# Fitting an antibody Fv to an FBD domain-containing protein

This site on the FBD domain-containing protein from Panagrolimaus sp. JU765 posed a mixed chemical problem. Its strands presented methionines and aromatic rings among hydroxyl groups and lysines, with a glutamate-rich loop alongside. A binder had to cover nonpolar surface while finding partners for the polar groups it buried.

Target sequence: MEIVSKLNHLKFCYISNHLPSEKLLKFVDAFPKLPMLTLHGKMDDELLKLLASKSSTSNPLKGLMLRPFSGFSIDAVERFFKRATFVHKSSIVLKINATLSEVEEMFKRIDKFEVILLEQEETEVKMKLKKLDEEIFITFATLLNL

Starting Fv: VH: QVQLQESGPGLVKPSETLSLTCTVSGFKDDLYFVHWVRQAPGKGLEWLGVINTADLGAYNTPFTSRLTISVDTSKNQFSLKLSSVTAADTAVYYCARERSLALAHWGQGTLVTVSS VL: EIVLTQSPDFQSVTPKEKVTITCRASQSVGTNLHWYQQKPDQSPKLLIKHASKLESGIPSRFSGSGSGTDFTLTINSLEAEDAATYYCQQSFDALWTFGQGTKLEIK

All structures and binding changes were computed predictions, not laboratory measurements. The prefixes H: and L: mark the binder's heavy and light chains, and unprefixed residues belong to the target. Numbering is sequential along each chain.

## 1. H:L56M + L:K49R

Weaker binding was computed for H:L56M + L:K49R. In CDR-H2, H:Leu56 had rested against Met36, Gly63 and Leu64, while the framework residue L:Lys49 had no consistent target contact. The variant could not be placed reliably, so the cause remained unclear.

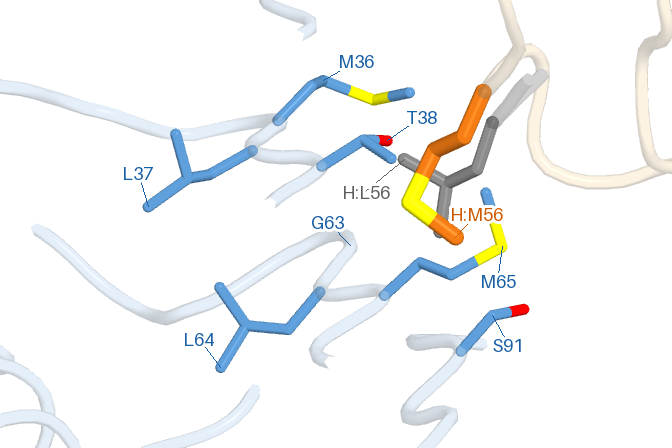
H:L56M near Met36, Gly63 and Leu64, with the old side chain gray, the new one orange and target residues blue. Each close-up shows one of several predicted models, with close polar atoms joined by dashes; the discussion ignores those that don't recur across predictions.

## 2. H:D55V + H:L56Y

With H:D55V + H:L56Y, predicted affinity fell far below that of the working design. Valine removed the charge with which H:Asp55 had paired with Lys11, and tyrosine brought bulk and a hydroxyl to the leucine's position. Without a dependable pose, neither change could be singled out.

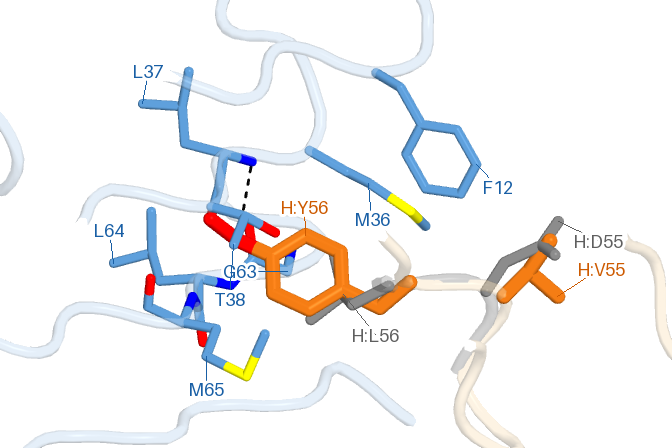
H:D55V + H:L56Y with Phe12, Met36, Thr38 and Met65.

## 3. H:L56R + H:S100Y

Introducing H:L56R + H:S100Y sharply lowered predicted affinity. Arginine put a charge where leucine had made nonpolar contacts, and tyrosine replaced a small CDR-H3 residue that had a backbone hydrogen bond with Glu124. Burying the charge may have been costly, but the new geometry was uncertain.

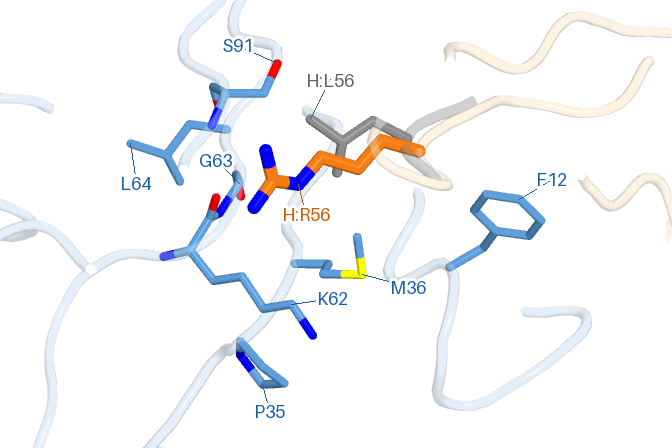
H:L56R laid onto the earlier design's pose, near Met36, Lys62, Gly63 and Leu64.

## 4. H:N52D + H:Y59F

H:N52D + H:Y59F was computed to weaken binding. In CDR-H2, H:Asn52 had only grazed Ser91, and H:Tyr59 had lain against Asn8 and Phe12. The pair added a negative charge and removed a hydroxyl, but no trustworthy pose showed which mattered. The starting Fv remained the working design.

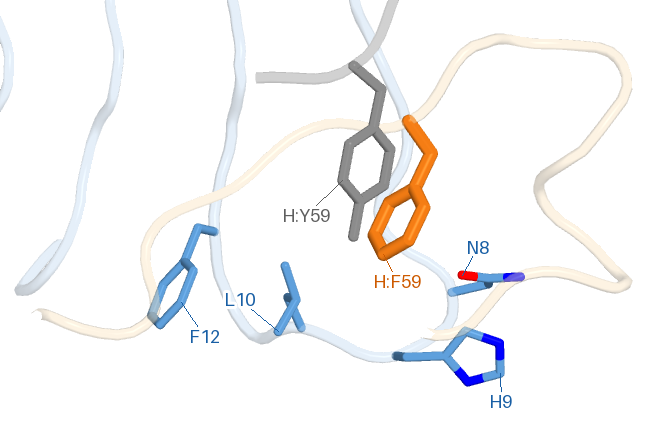
H:Y59F beside Asn8, His9, Leu10 and Phe12.

## 5. H:L31W

With H:L31W, predicted affinity rose far above that of the working design. In CDR-H1, leucine had touched Thr139 and made a backbone hydrogen bond with Lys126. Tryptophan packed against both and reached Phe137, suggesting that a broad ring covered these strands better.

Elsewhere, H:Asn52 and H:Leu56 engaged Ser91, while the losses included the H:Glu98 salt bridge to Arg67. The change was carried forward.

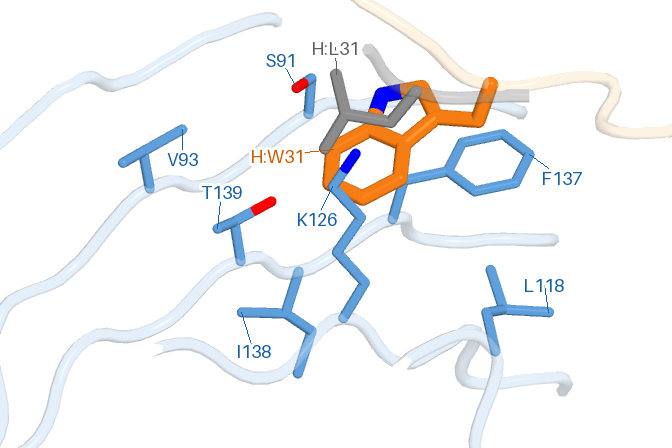
H:L31W among Leu118, Lys126, Phe137 and Thr139.

## 6. H:L56F + H:L101R

Introducing H:L56F + H:L101R raised predicted affinity. Phenylalanine kept the leucine's contacts with Met36, Gly63, Leu64, Met65 and Ser91 and added Phe12 and Leu37, plausibly filling this largely nonpolar patch more fully.

In CDR-H3, H:Arg101 packed against Arg67 and Glu124, which leucine had only brushed, though it shared the positive charge of Arg67. Both changes were kept, their separate contributions unknown.

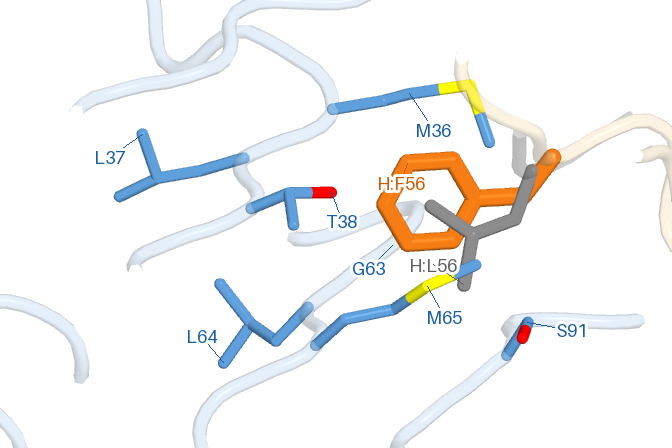
H:L56F against Met36, Leu37, Gly63, Leu64 and Met65.

## 7. H:Y59F + L:Q27D

Much weaker binding was computed for H:Y59F + L:Q27D. H:Phe59 still met Phe12 and also reached Lys6, while L:Asp27 in CDR-L1 lost the glutamine's faint contact with His40. H:Ala54 drew away from Ser91 and Phe137, and H:Trp31 from Ile138. H:Y59F had again appeared in an unfavorable pair, but had not been tested alone.

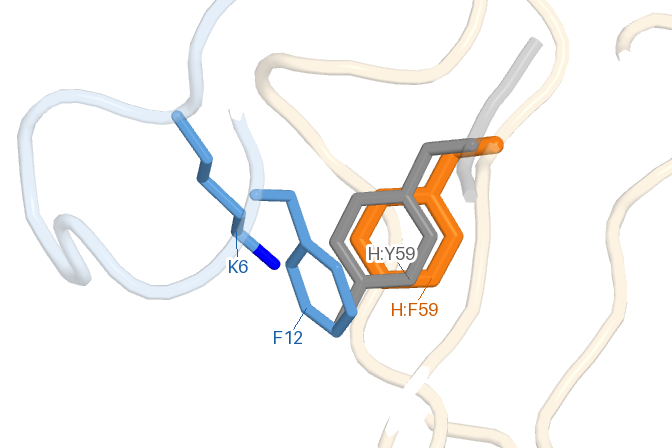
H:Y59F with Lys6 and Phe12.

## 8. H:R99I + H:R101L

The H:R99I + H:R101L variant had lower predicted affinity than the working design. H:Arg99 had formed salt bridges with Glu119 and Glu121, which isoleucine scarcely reached. H:Leu101 met Leu143 instead of Arg67 and Glu124. Lost charge pairing at the acidic loop was a likely cause, although the changes were not separated.

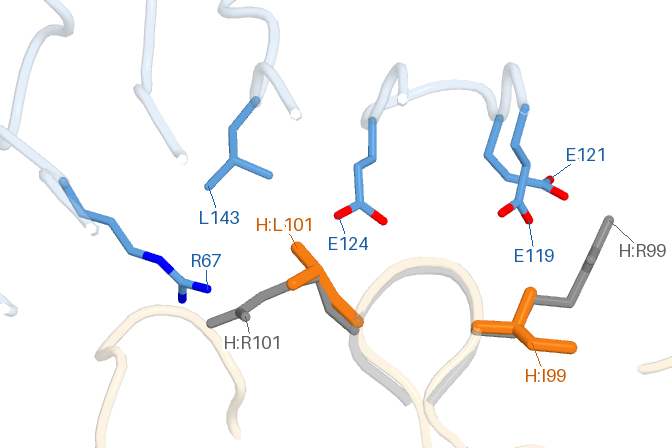
H:R99I + H:R101L with Arg67, Glu119, Glu121, Glu124 and Leu143.

## 9. H:G57I

Introducing H:G57I greatly lowered predicted affinity. Glycine had skimmed Phe12 and Met65, and isoleucine made only slight contact with Phe12. Its neighbors lost ground: H:Asp55 gave up its salt bridge to Lys11, H:Phe56 left Phe12 and H:Ala54 left Ser91. The branched side chain probably disturbed the seating of CDR-H2.

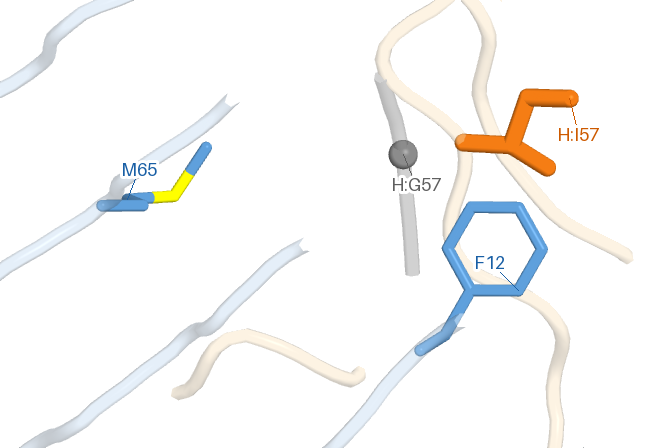
H:G57I near Phe12 and Met65.

## 10. H:F33Y + L:A94L

H:F33Y + L:A94L was computed to bind far more weakly. The ring at H:33 in CDR-H1 stayed loosely engaged, while L:Leu94 in CDR-L3 gained packing against Tyr14, Thr38 and Met65. However, H:Trp31 lost contact with Ser91, H:Ala54 with Phe137 and H:Phe56 with Phe12. The added bulk may have gained local contact by displacing the heavy-chain loops.

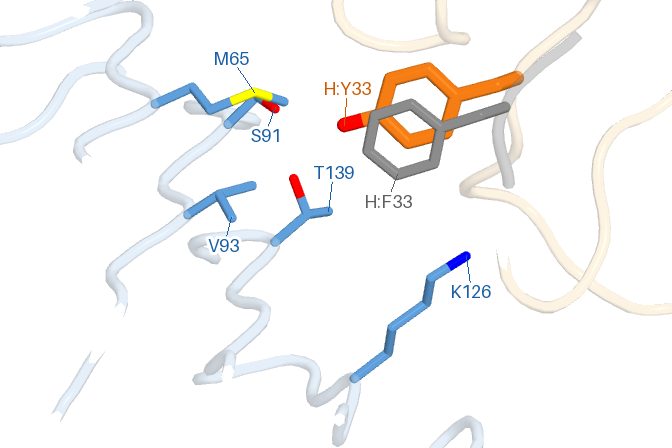
H:F33Y among Met65, Ser91, Val93, Lys126 and Thr139.

## 11. H:G57M

With H:G57M, predicted affinity dropped far below that of the working design. Methionine hardly engaged Phe12, and the neighboring contacts with Lys11, Phe12 and Ser91 disappeared as they had with isoleucine. Since methionine is flexible and unbranched, branching alone could not explain the penalty.

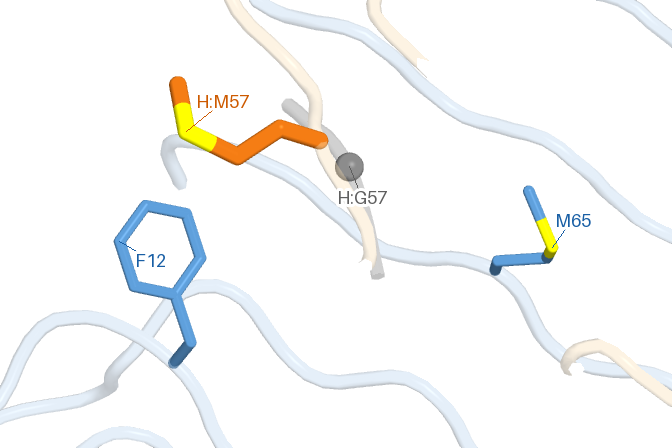
H:G57M near Phe12 and Met65.

## 12. H:G57Y

Introducing H:G57Y cut predicted affinity steeply. The ring made only glancing contact with Lys11, Phe12 and Met36. H:Ala58 gained packing against Phe12, but H:Ala54 left Ser91 and Phe137, and H:Trp31 lost its hydrogen bond to Thr139. Again, a larger residue seemed to disrupt more than it supplied.

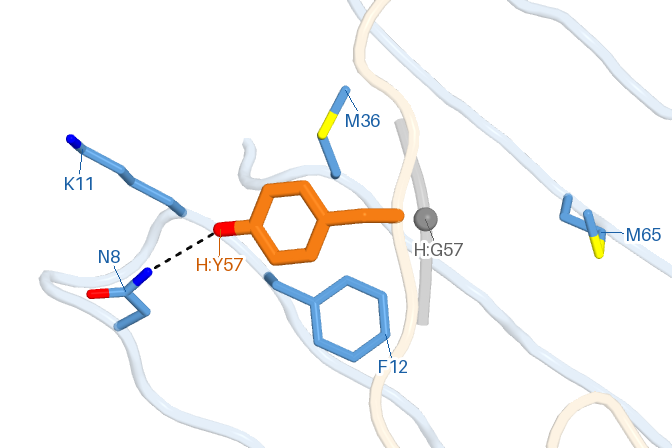
H:G57Y with Lys11, Phe12, Met36 and Met65.

## 13. H:W31Y + H:R101Q

Tighter binding was computed for H:W31Y + H:R101Q. Tyrosine preserved the tryptophan's packing against Leu118, Lys126 and Phe137 and its hydrogen bond to Thr139. It gave up Ile138 but turned the Ser91 contact into a hydrogen bond.

H:Gln101 lost Glu124 yet stayed against Arg67, now without a like charge. Better hydrogen bonding, reduced repulsion or both could explain the gain, and both changes entered the working design.

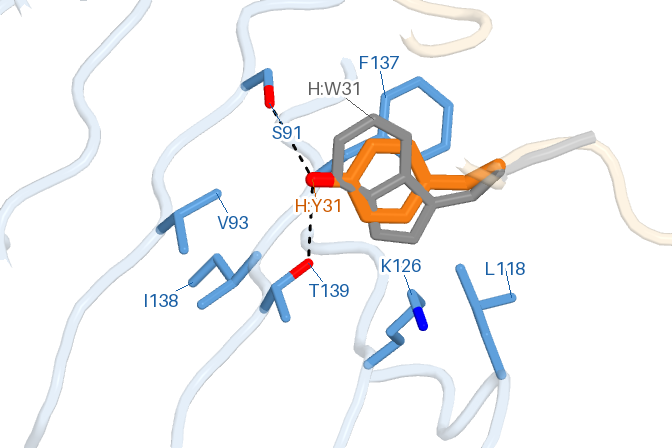
H:W31Y among Ser91, Leu118, Lys126, Phe137 and Thr139.

## 14. H:Y31F + H:F56Y

For H:Y31F + H:F56Y, predicted affinity decreased relative to the working design. H:Phe31 kept the ring packing but lost the hydrogen bonds to Ser91 and Thr139. H:Tyr56 gained a hydrogen bond to Thr38 and lost contact with Phe12. A hydroxyl thus appeared more useful at H:31 than at H:56, though either change could have caused the decline.

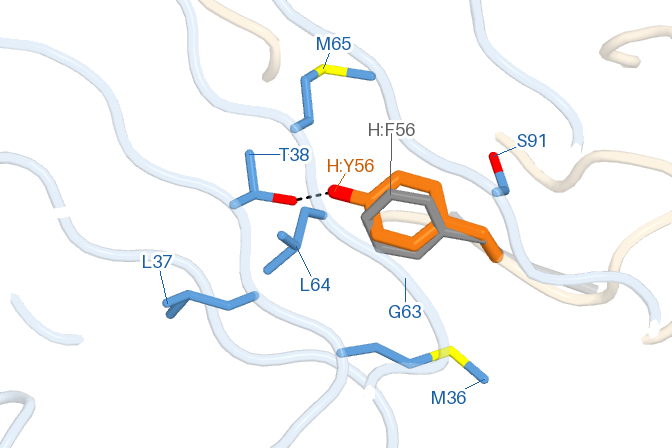
H:F56Y beside Met36, Thr38, Met65 and Ser91.

## 15. H:G57L

Introducing H:G57L lowered predicted affinity. Leucine only brushed Phe12 and Met36, much as glycine had brushed Phe12 and Thr38. Meanwhile, H:Tyr31 lost its hydrogen bond to Ser91, H:Asp55 its salt bridge to Lys11 and H:Phe56 its packing against Phe12, suggesting a disturbance that spread beyond CDR-H2.

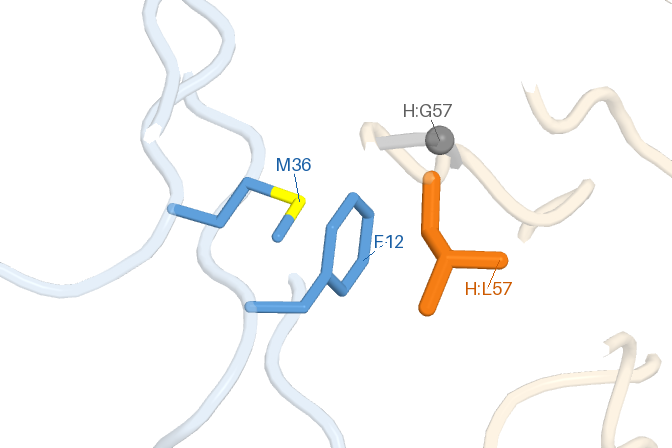
H:G57L near Phe12 and Met36.

## 16. H:G57M

H:G57M, retried on the updated working design, was computed to weaken binding. Methionine lay loosely by Phe12 and Met36 and cost the same interactions as leucine. New contacts from H:Ala58 to Phe12 and from the framework residue H:Thr64 to Lys6 apparently did not compensate, so glycine stayed.

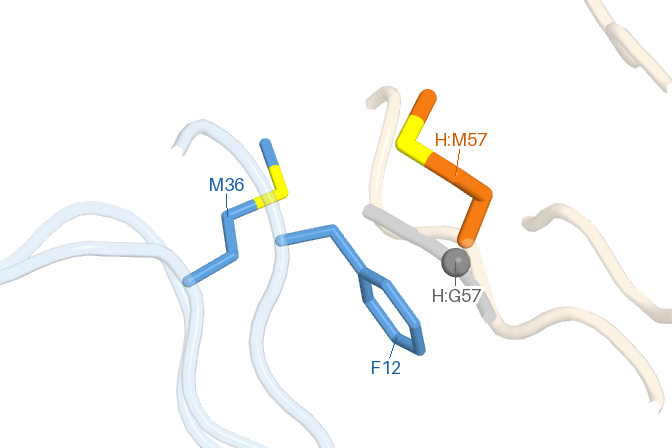
H:G57M near Phe12 and Met36.

## The resulting design and the target's preferences

The best design came from step 13. It differed from the start by H:L31Y + H:L56F + H:L101Q and was predicted to bind far more tightly, with a confidently modelled interface.

Final Fv: VH: QVQLQESGPGLVKPSETLSLTCTVSGFKDDYYFVHWVRQAPGKGLEWLGVINTADFGAYNTPFTSRLTISVDTSKNQFSLKLSSVTAADTAVYYCARERSQALAHWGQGTLVTVSS VL: EIVLTQSPDFQSVTPKEKVTITCRASQSVGTNLHWYQQKPDQSPKLLIKHASKLESGIPSRFSGSGSGTDFTLTINSLEAEDAATYYCQQSFDALWTFGQGTKLEIK

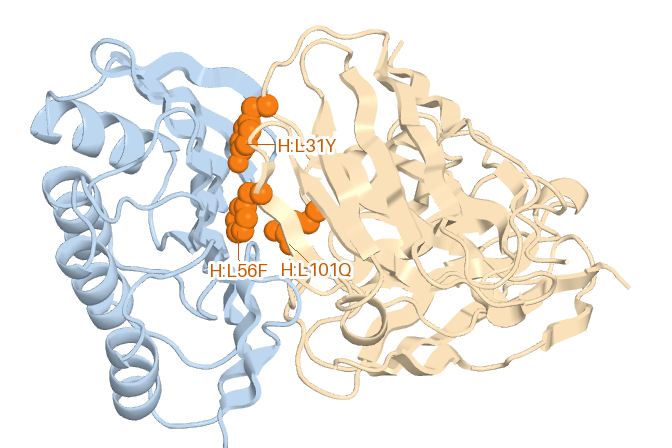
The whole final complex, with the target pale blue, the binder pale orange and the side chains changed from the start as orange spheres.

The predictions favored aromatic residues against the strands. At H:31, tryptophan gave the only gain traced to a single change, and the best design used tyrosine to cover Leu118, Lys126 and Phe137 while hydrogen bonding to Ser91 and Thr139. At H:56, it used phenylalanine against Phe12, Met36 and Gly63 to Met65. Methionine, arginine and tyrosine there appeared only in poorer variants, always alongside another change.

Around these rings, the favored arrangement matched charges: H:Asp30 with Lys128, H:Asp55 with Lys11, H:Arg97 with Glu119, H:Arg99 with Glu119 and Glu121, and L:Lys53 with Glu122. Neutral, polar H:Gln101 sat beside Arg67, H:Tyr59 lay against Phe12, and CDR-L3 covered Tyr14, His40 and Phe69.

Paired changes gave tentative reasons to keep the charges at H:55 and H:99, the hydroxyl at H:59 and a small residue at L:94. The predictions argued most clearly against bulk at H:57, where every replacement tried for glycine added little contact of its own and cost interactions elsewhere.